# Mutating a helical minibinder against a sand fly MD-2-related protein

A tyrosine, set in a loop between a serine and a proline, is the landmark of this site on the MD-2-related lipid-recognition domain-containing protein of sand flies (Phlebotominae). The site also includes strands bearing valine and isoleucine, and an acidic helical turn. All structures and binding effects described here are computed, not measured.

Target sequence: MFKYLIFAAFLPAIFANTNGVTSCSGNPPLPAQTSVLGCSQTPCNIKLGERTGIDIVFQAPRDITNFRPKARAYVLGIGIDHALPDDIVNGACNNLSAGECPIPAGTVVEYNFELLVSSSYPPTNNIDVDISLIDQNDNVIVCSRIRINAIR

Starting binder, 91 residues: NAKLRELKALYIVLQFLIAQLEEGAKHPEQKGYQERIIRTAEETLRNVRRRLRNNTFSEEDVRPVREIFEEAKRVHRRFLRDFREYQHHHQ

Predicted starting complex, target first:
């Protein structure tokens, strides 16, 4: 009995995955896991004016010396880039909770960030958000498409 | 009606873009440029809102909205590109 409890206690936190994440257009690699704060299943409800977060586990497909996140939102098929704060864009290597830059090819790492969702955005359902990680050569490493509802 | 759906989509997306441009307008070097685009887009949105509320929409209402949306996107992409170059120079 005690041995079984020890095994259960060592299971990784990957149970926090958000179900329903899909591939981005053009089929760049999907991360091993994508998790949105407070969301177990898409569409994720994201409250305007509050902080949200994302956690991404991926295997580096090649050597990565630096990388940055990029967000693109689609509403009824119309897409716009969503700016991310400079400290998030410029500090991606500092937001690896597992691993460090430079990241050798084949290495599995965990990346995460939080951001404040603008209260000025209109409440809108069925937004597709592509979160991609872009390497030092401007090539996509991984991309996740996440359906969200922006709510008050 | 396909044109009505497009107008509603542009109305929503332009509001998201204006909010992002307002964040960028806090940078002194971009302020005047972005404020003009924001003002024009807000005026366009007010006209669209009135037409949708009053059910006076026509197909000709879509083009001005699409045009300001594309201009606002160009302004936003240019700001993000120029800011990235600035950061690389000053690292």
């Amino acid at each position: 009995m005690f041995k079984y409890l020890i095994f259960a206690a060592f299971l990784p936190a990957i149970f926090a995955n958000t179900n329903g994440v899909t591939s981005c257009s053009g089929n760049p690699p999907l991360p091993a896991q994508t998790s949105v704060l407070g969301c177990s299943q898409t569409p994720c409800n994201i409250k305007l004016g509050e902080r949200t977060g994302i956690d991404i586990v991926f295997q580096a497909p090649r050597d990565i010396t630096n990388f940055r996140p990029k967000a693109r939102a689609y509403v009824l098929g119309i897409g716009i880039d969503h700016a991310l704060p400079d400290d998030i864009v410029n500090g991606a290597c500092n937001n690896l909770s597992a691993g460090e830059c430079p990241i050798p090819a084949g290495t599995v790492v965990e990346y995460n960030f939080e951001l404040l969702v603008s209260s000025s955005y209109p409440p809108t359902n069925n937004i597709d958000v592509d979160i991609s990680l872009i390497d030092q050569n401007d090539n996509v490493i991984v991309c996740s498409r996440i359906r969200i509802n922006a709510i008050r | 009606n396909a044109k009505l759906r497009e107008l509603k989509a542009l109305y929503i997306v332009l509001q998201f873009l204006i909010a992002q441009l307002e964040e960028g307008a806090k940078h002194p070097e971009q302020k005047g440029y972005q404020e003009r685009i924001i003002r024009t887009a807000e005026e366009t949105l007010r006209n669209v809102r009135r037409r949708l509320r009053n059910n006076t929409f026509s197909e000709e209402d879509v083009r001005p909205v699409r045009e300001i949306f594309e201009e606002a996107k160009r302004v936003h992409r240019r700001f993000l590109r120029d800011f990235r170059e600035y950061q690389h120079h000053h690292q």

At the start, binder helix 1 lays Ala9, Leu10, Ile12 and Val13 across the hydrophobic patch formed by target Val75, Leu76, Ile78 and Ile80. Binder Phe16 meets the landmark, Tyr121, and binder Gln20 hydrogen-bonds to the backbone of target Asp81 and Ala83. Helix 3 adds further contacts. All mutations are in the binder, and each variant is compared with its parent, the best design so far.

## Glu43Asp + Arg51Lys

Glu43Asp + Arg51Lys is predicted to be tolerated, with no real gain, so the parent stays. Both helix 2 mutations preserve charge, and neither position has a lasting contact with the target before or after.

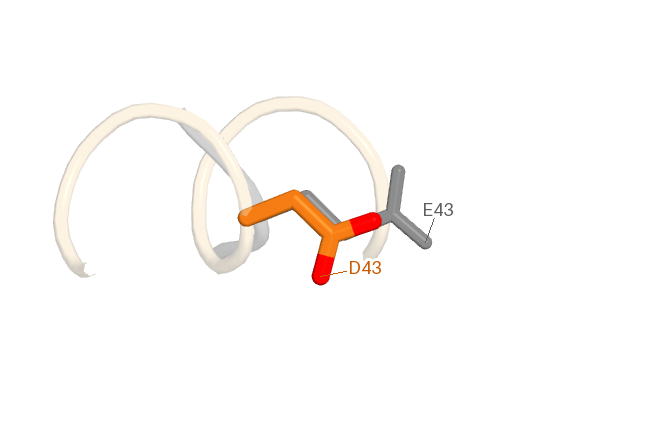
Glu43Asp, with the old side chain gray and the new one orange; target residues, blue in close-ups, are too distant to appear here. Throughout, dashed lines are the polar contacts of just the one model drawn; some don't hold up in repeat predictions, and the text doesn't count them.

## Ser58Asp + His89Asn

With Ser58Asp + His89Asn, the modelled interaction gets much stronger, and this variant becomes the parent. Neither loop position 58 nor helix 3 position 89 engages the target, so direct contacts do not explain the gain. Elsewhere, binder Phe16 picks up target Val75 and binder Gln20 gains a hydrogen bond to target His82, while some other helix 1 packing is lost.

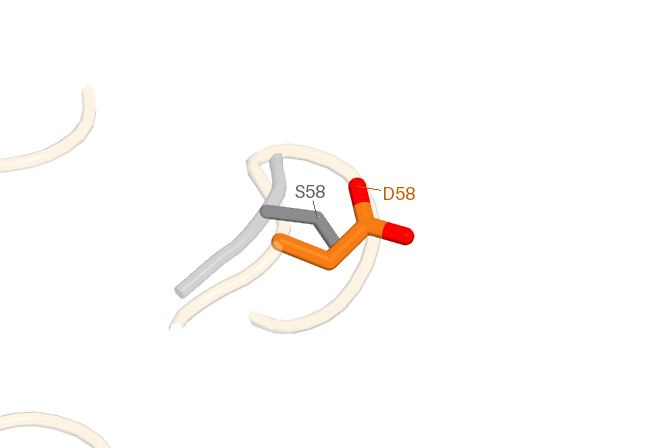
Ser58Asp, with the old binder superimposed on the new pose and no target residue near enough to draw.

## Phe16Met + Leu80His

Phe16Met + Leu80His comes out far behind in the prediction and is dropped. Methionine keeps target Tyr121 and Pro122 and adds Ile80, but loses the ring's contacts with Val75, Thr124 and Ile127. On helix 3, binder Leu80 rests against target Asp81 and Ala83, whereas histidine only grazes Ala83. Either loss of packing could be responsible.

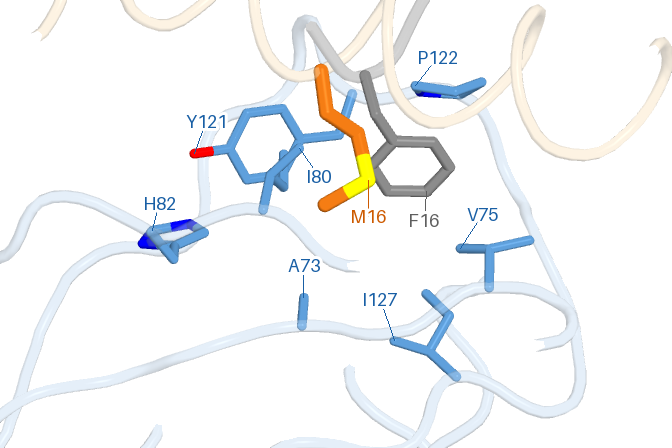
Phe16Met among target residues including Val75, Ile80, Tyr121, Pro122 and Ile127.

## Leu80Pro + Tyr86Glu

Leu80Pro + Tyr86Glu is predicted to be severely damaging and is not kept. The variant cannot be placed reliably on the target, so its contacts are unknown. In the parent, binder Leu80 lies against target Asp81 and Ala83, while binder Tyr86 skims target Asp86. Proline may disrupt helix 3, and glutamate may repel that aspartate.

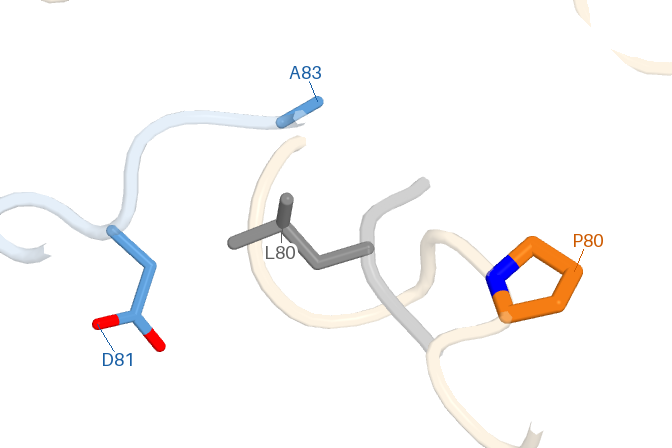
Leu80Pro, with the variant overlaid on the parent's pose beside target Asp81 and Ala83.

## Phe16Met + Leu80Asn

Under Phe16Met + Leu80Asn, the modelled interface deteriorates sharply, and the parent stands. The binder shifts, Met16 again lacks target Val75, Thr124 and Ile127, and binder Asn80 hardly reaches target Ala83. A second polar replacement for leucine thus fares like the first, though the shared methionine could account for both results.

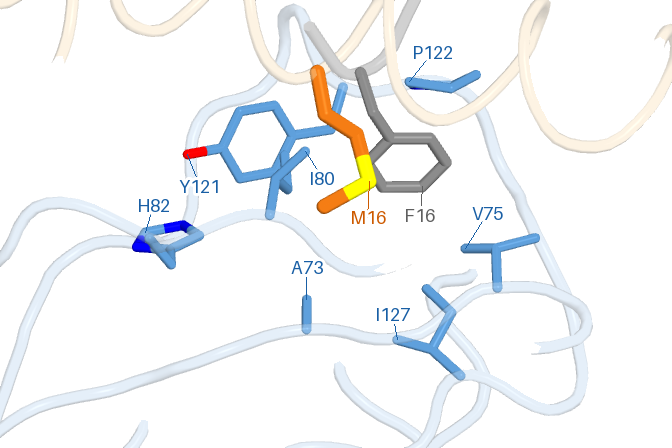
Phe16Met with surrounding target residues, including Val75, Ile80, His82 and Tyr121.

## Glu23Met + Glu43Asp

Glu23Met + Glu43Asp comes out far ahead in the prediction, and both mutations are carried forward. Binder Met23 settles against target Ser118, which glutamate only brushes, while Asp43 stays off the target.

The binder also moves. In the new parent, helix 2 partners helix 1 at the interface, running from target Ile78 to Asp86, and binder Ala9 nestles against target Val75, Leu76 and Ile78. This arrangement may matter more than the methionine contact, but neither mutation can be credited alone.

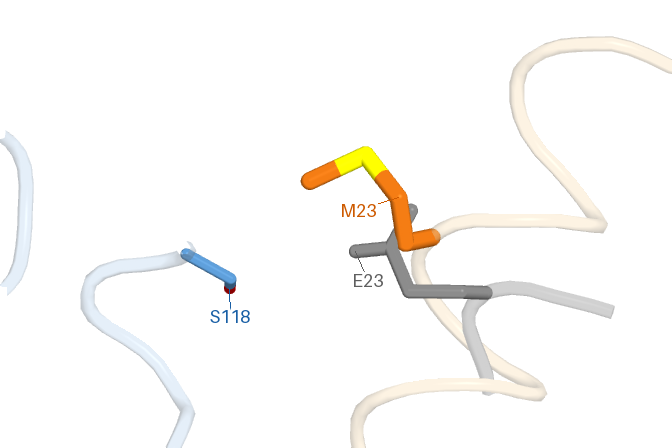
Glu23Met next to target Ser118.

## Lys31His + Tyr33Phe

Lys31His + Tyr33Phe leaves the modelled interaction essentially unchanged and is not adopted. Binder His31 forms a backbone hydrogen bond to target Asp86, which lysine scarcely contacts. Binder Phe33 retains tyrosine's packing against target Ala83, Leu84 and Pro85 and its backbone bond to Asp86, suggesting that the hydroxyl is dispensable.

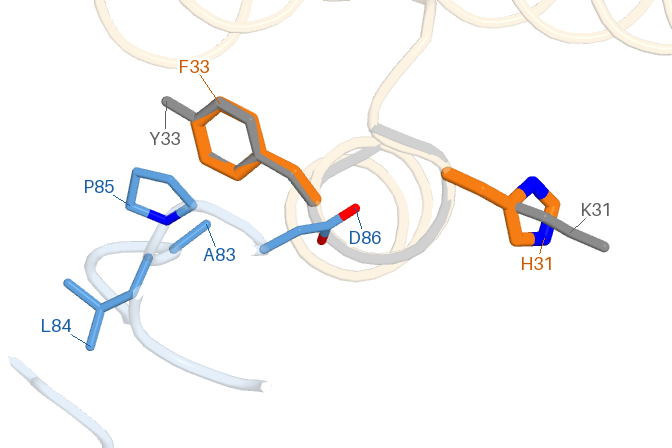
Tyr33Phe and Lys31His beside target Ala83, Leu84, Pro85 and Asp86.

## Met23Glu + Lys31Glu

Met23Glu + Lys31Glu comes out about level in the prediction, so the parent keeps Met23 and Lys31. The restored Glu23 has only a glancing contact with target Ser118, and binder Glu31 gains a backbone hydrogen bond to target Asp86. Either these changes offset each other, or methionine's packing contributes little.

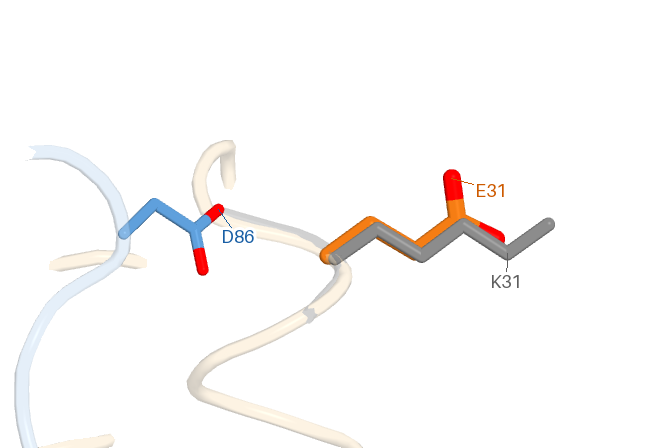
Lys31Glu near target Asp86.

## Phe16Ile + Tyr33Phe

The pair Phe16Ile + Tyr33Phe is predicted to be tolerated but does not displace the parent. Isoleucine holds target Ile80 and Tyr121, as Phe16 does in this pose, and adds Pro122. Binder Phe33 again preserves tyrosine's contacts. In this combination, a bulky aliphatic side chain appears able to replace the ring at position 16.

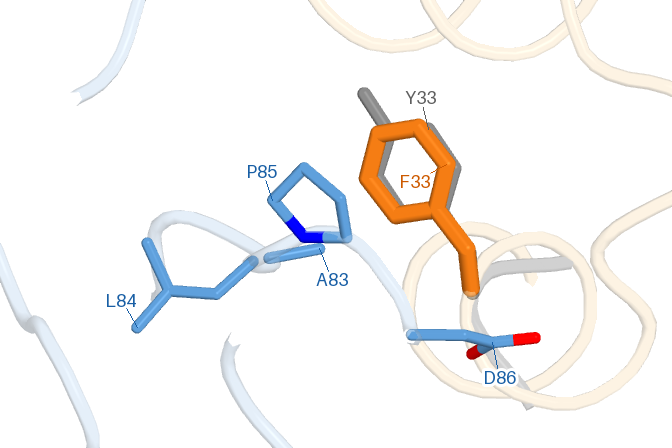
Tyr33Phe against target Ala83, Leu84, Pro85 and Asp86.

## Val13Ile + Arg36His

With Val13Ile + Arg36His, the modelled interface holds steady, and the parent is retained. Binder Ile13 covers target Val75, Ile78 and Ile80 just as valine does. Binder Arg36 has a salt bridge to target Asp86, a hydrogen bond to the Leu84 backbone and contact with Val89. Histidine trades these for a hydrogen bond to target Asp81 and packing against Asp81 and Ala83, which may compensate.

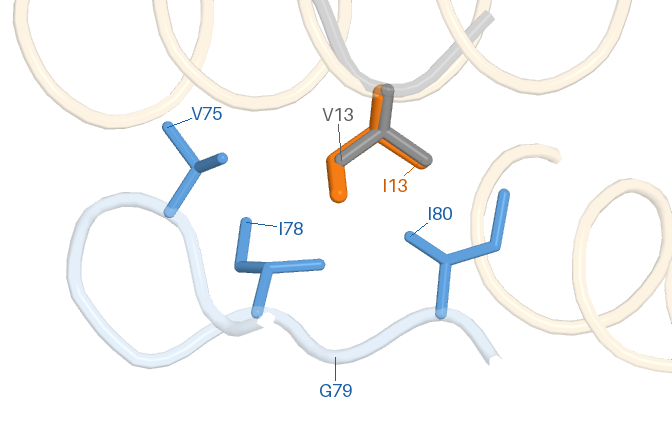
Val13Ile facing target Val75, Ile78, Gly79 and Ile80.

## Ile12Thr + Phe16Thr

Ile12Thr + Phe16Thr makes the modelled interaction much weaker and is discarded. As the binder shifts, position 12 exchanges target Val75 and Thr124 for Leu76, and binder Ala9 leaves the hydrophobic patch. Binder Thr16 still reaches target Ile80 and Tyr121, but the smaller, more polar threonines probably bury this greasy surface less well.

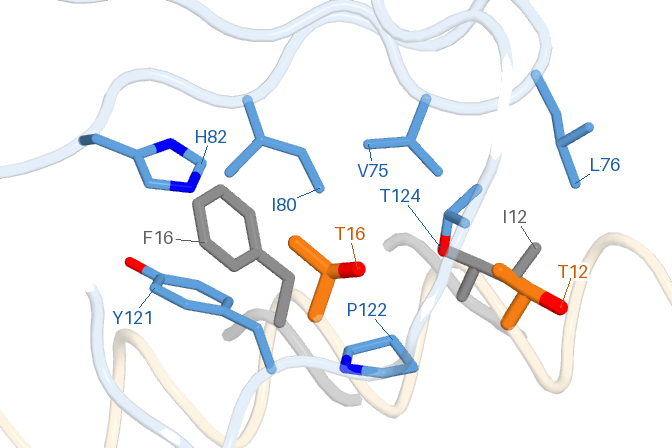
Phe16Thr and Ile12Thr with target residues including Val75, Leu76, Ile80, Tyr121 and Thr124.

## Phe16His + Gln30Tyr

Phe16His + Gln30Tyr falls far behind the parent in the prediction and is set aside. In an altered pose, binder His16 loses target Ile80 but contacts Val75, Tyr121 and Pro122 and hydrogen-bonds to Thr124. In the binder loop, Gln30 bonds to the backbone of target Asp86, whereas tyrosine finds no stable partner. Losing that anchor or burying a polar ring could each be costly.

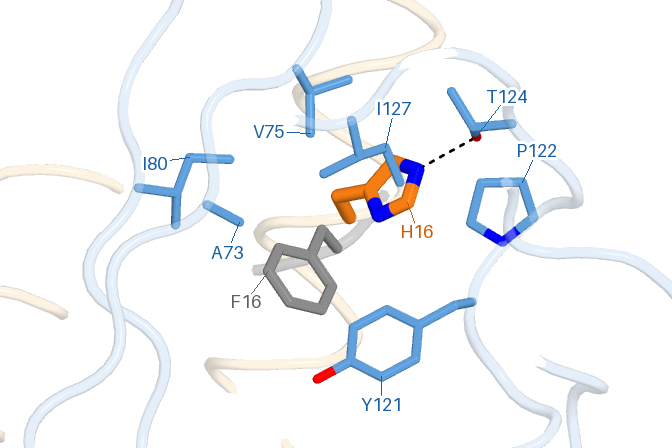
Phe16His amid target residues including Val75, Ile80, Tyr121, Pro122 and Thr124.

## Tyr33Phe + Thr44Ser

For Tyr33Phe + Thr44Ser, the modelled interface deteriorates greatly, leaving the parent in place. Binder position 33 disengages from target residues Ala83 to Asp86, and Ser44 lacks threonine's contact with target Ile80. The pose changes, bringing helix 3 back against the target. Since Tyr33Phe is tolerated in other pairs, suspicion falls on Thr44Ser: threonine's methyl group may help seat helix 2.

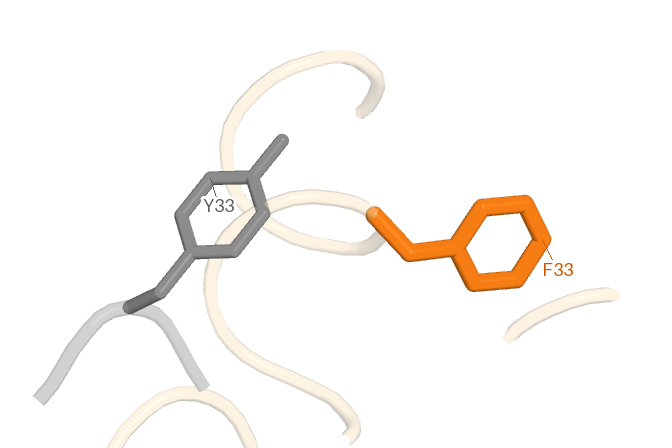
Tyr33Phe, with the old binder placed on the new pose and no target residue within drawing range.

## Phe16Val + Tyr33Leu

Phe16Val + Tyr33Leu is predicted to be highly damaging and is rejected. Binder Val16 keeps target Ile80 and Tyr121, but Leu33 loses tyrosine's hold on the target's Ala83 to Asp86 stretch. The binder moves, and its Gln20 and Gln30 lose hydrogen bonds to the target backbone. A flat ring may fit that stretch better than leucine, although shrinking position 16 could also contribute.

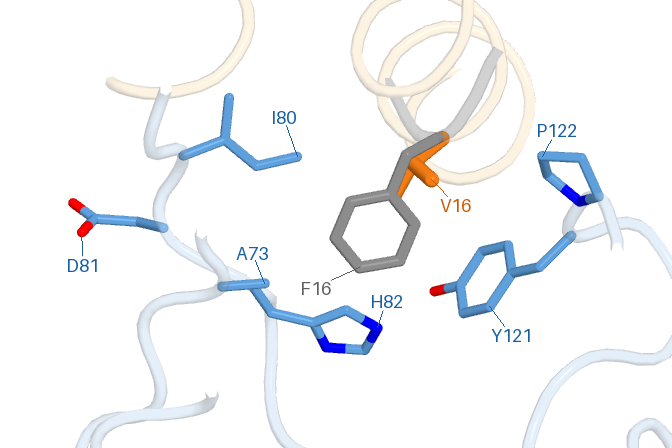
Phe16Val near target residues including Ile80, His82, Tyr121 and Pro122.

## Leu10Phe + Val13Ile

Leu10Phe + Val13Ile makes little difference to the modelled interaction, so neither mutation is kept. Binder position 10 still touches target Ile78, and position 13 still covers target Val75, Ile78 and Ile80. The patch seems to accept larger hydrophobic groups here without rewarding them.

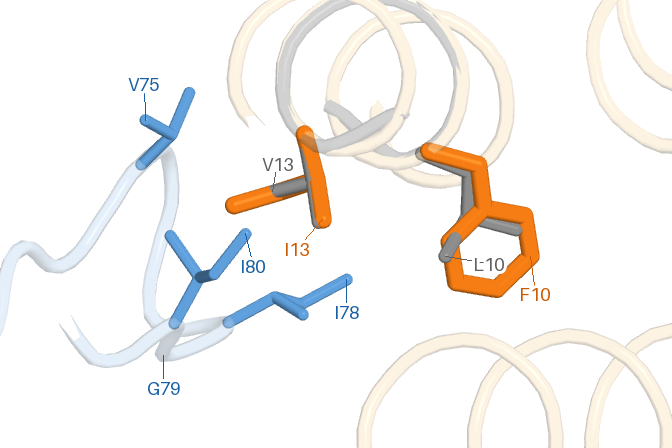
Val13Ile and Leu10Phe alongside target Val75, Ile78, Gly79 and Ile80.

## Phe16Ile + Lys31Arg

With Phe16Ile + Lys31Arg, the modelled interaction gets far weaker, and the parent remains. Binder Ile16 again contacts target Ile80, Tyr121 and Pro122, while Arg31 loses lysine's faint contact with target Asp86. The binder shifts, and its Gln20 and Gln30 lose bonds to the target backbone. Ile16 is tolerated in another pair, as are histidine and glutamate at 31, so arginine or the combination may be responsible. The local contacts do not explain so large a drop.

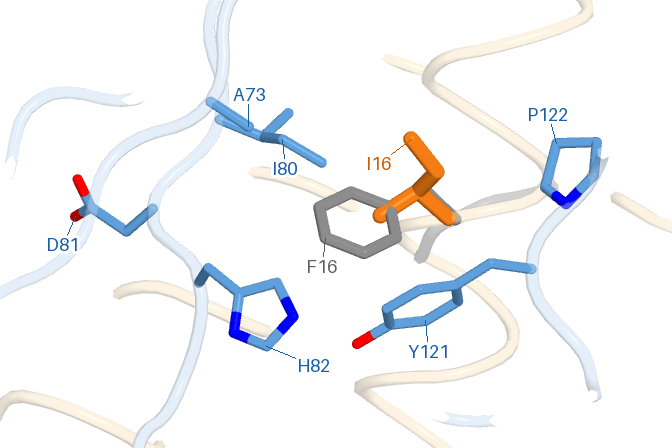
Phe16Ile with neighbouring target residues, including Ile80, Tyr121 and Pro122.

## Thr40Val + Arg51Lys

Thr40Val + Arg51Lys roughly ties with the parent in the prediction and is not taken forward. Valine, similar in shape to threonine, keeps target Ile80 and Asp81, and lysine lies against target Ile78 as arginine does. Both contacts probably depend more on carbon surface than on a particular polar group.

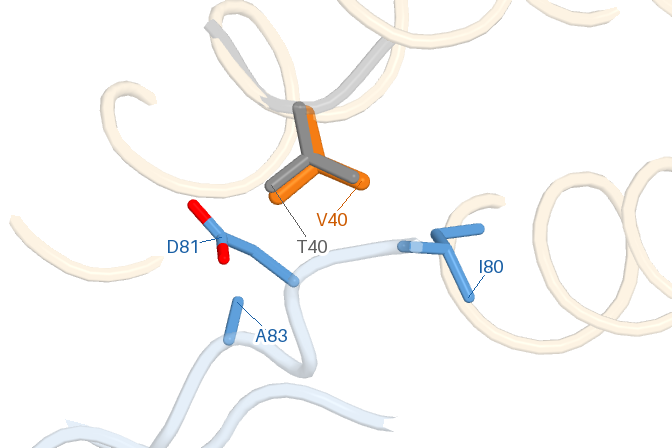
Thr40Val beside target Ile80, Asp81 and Ala83.

## Ala2Pro + Arg51Lys

Ala2Pro + Arg51Lys is predicted to be strongly damaging and is dropped. Position 2 stays off the target, yet the pose shifts: binder Lys51 loses target Ile78, and binder Ala9 loses target Val75 and Ile78. Because Arg51Lys is tolerated in other pairs, proline is the likelier cause, perhaps by altering the start of helix 1.

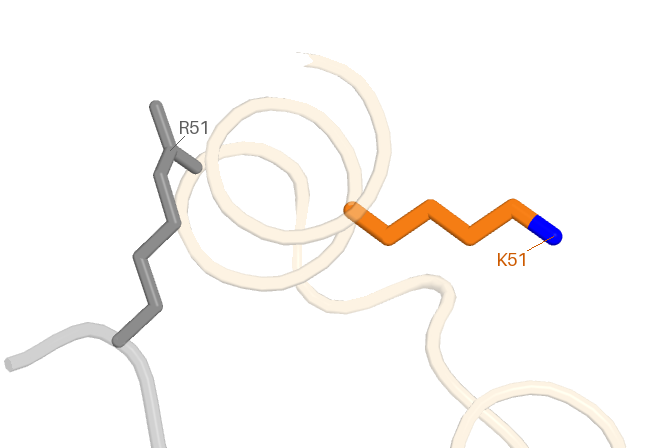
Arg51Lys, with the old binder overlaid on the new pose and no target residue close enough to show.

## The resulting design

The best design carries Glu23Met + Glu43Asp + Ser58Asp + His89Asn. It comes out far ahead of the start in the prediction, with a confidently modelled interface.

Final sequence: NAKLRELKALYIVLQFLIAQLEMGAKHPEQKGYQERIIRTAEDTLRNVRRRLRNNTFDEEDVRPVREIFEEAKRVHRRFLRDFREYQHNHQ

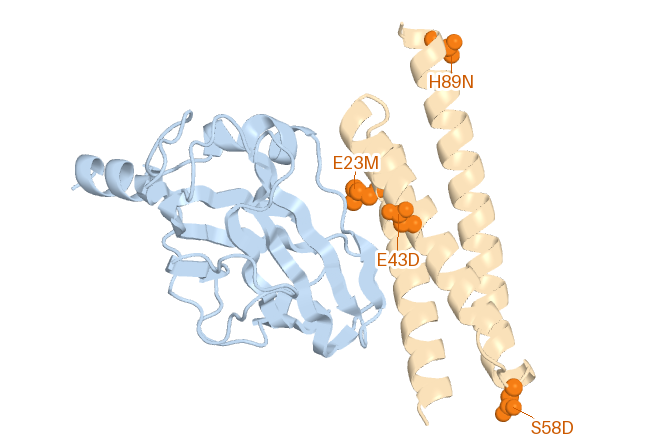
The whole final complex, with the target pale blue, the binder pale orange and the side chains that differ from the start as orange spheres.

## What this target wants from a binder

The predictions favor a hydrophobic helix 1 face, built from binder Ala9, Leu10, Ile12 and Val13, over target Val75, Leu76, Ile78 and Ile80. Extra bulk at 10 and 13 brings no predicted gain. Binder position 16 appears to need a large nonpolar side chain against target Ile80 and Tyr121. Phenylalanine is the safest choice, while isoleucine gives mixed results.

The favored pose also engages helix 2. It has an aromatic ring at binder position 33 against target Ala83, Leu84 and Pro85, threonine or valine at 40, and threonine at 44. Binder Gln20 and Gln30 hydrogen-bond to the target backbone, and Arg36 pairs with target Asp86, though that salt bridge seems replaceable. Of the retained mutations, only Glu23Met touches the target, so positions outside the interface may matter through their effect on the pose.

The predictions argue against small or polar residues at binder positions 12 and 16, proline in the helices, serine at 44, arginine at 31, and losing Gln30 or the ring at 33. Each of these cautions is inferred from paired mutations.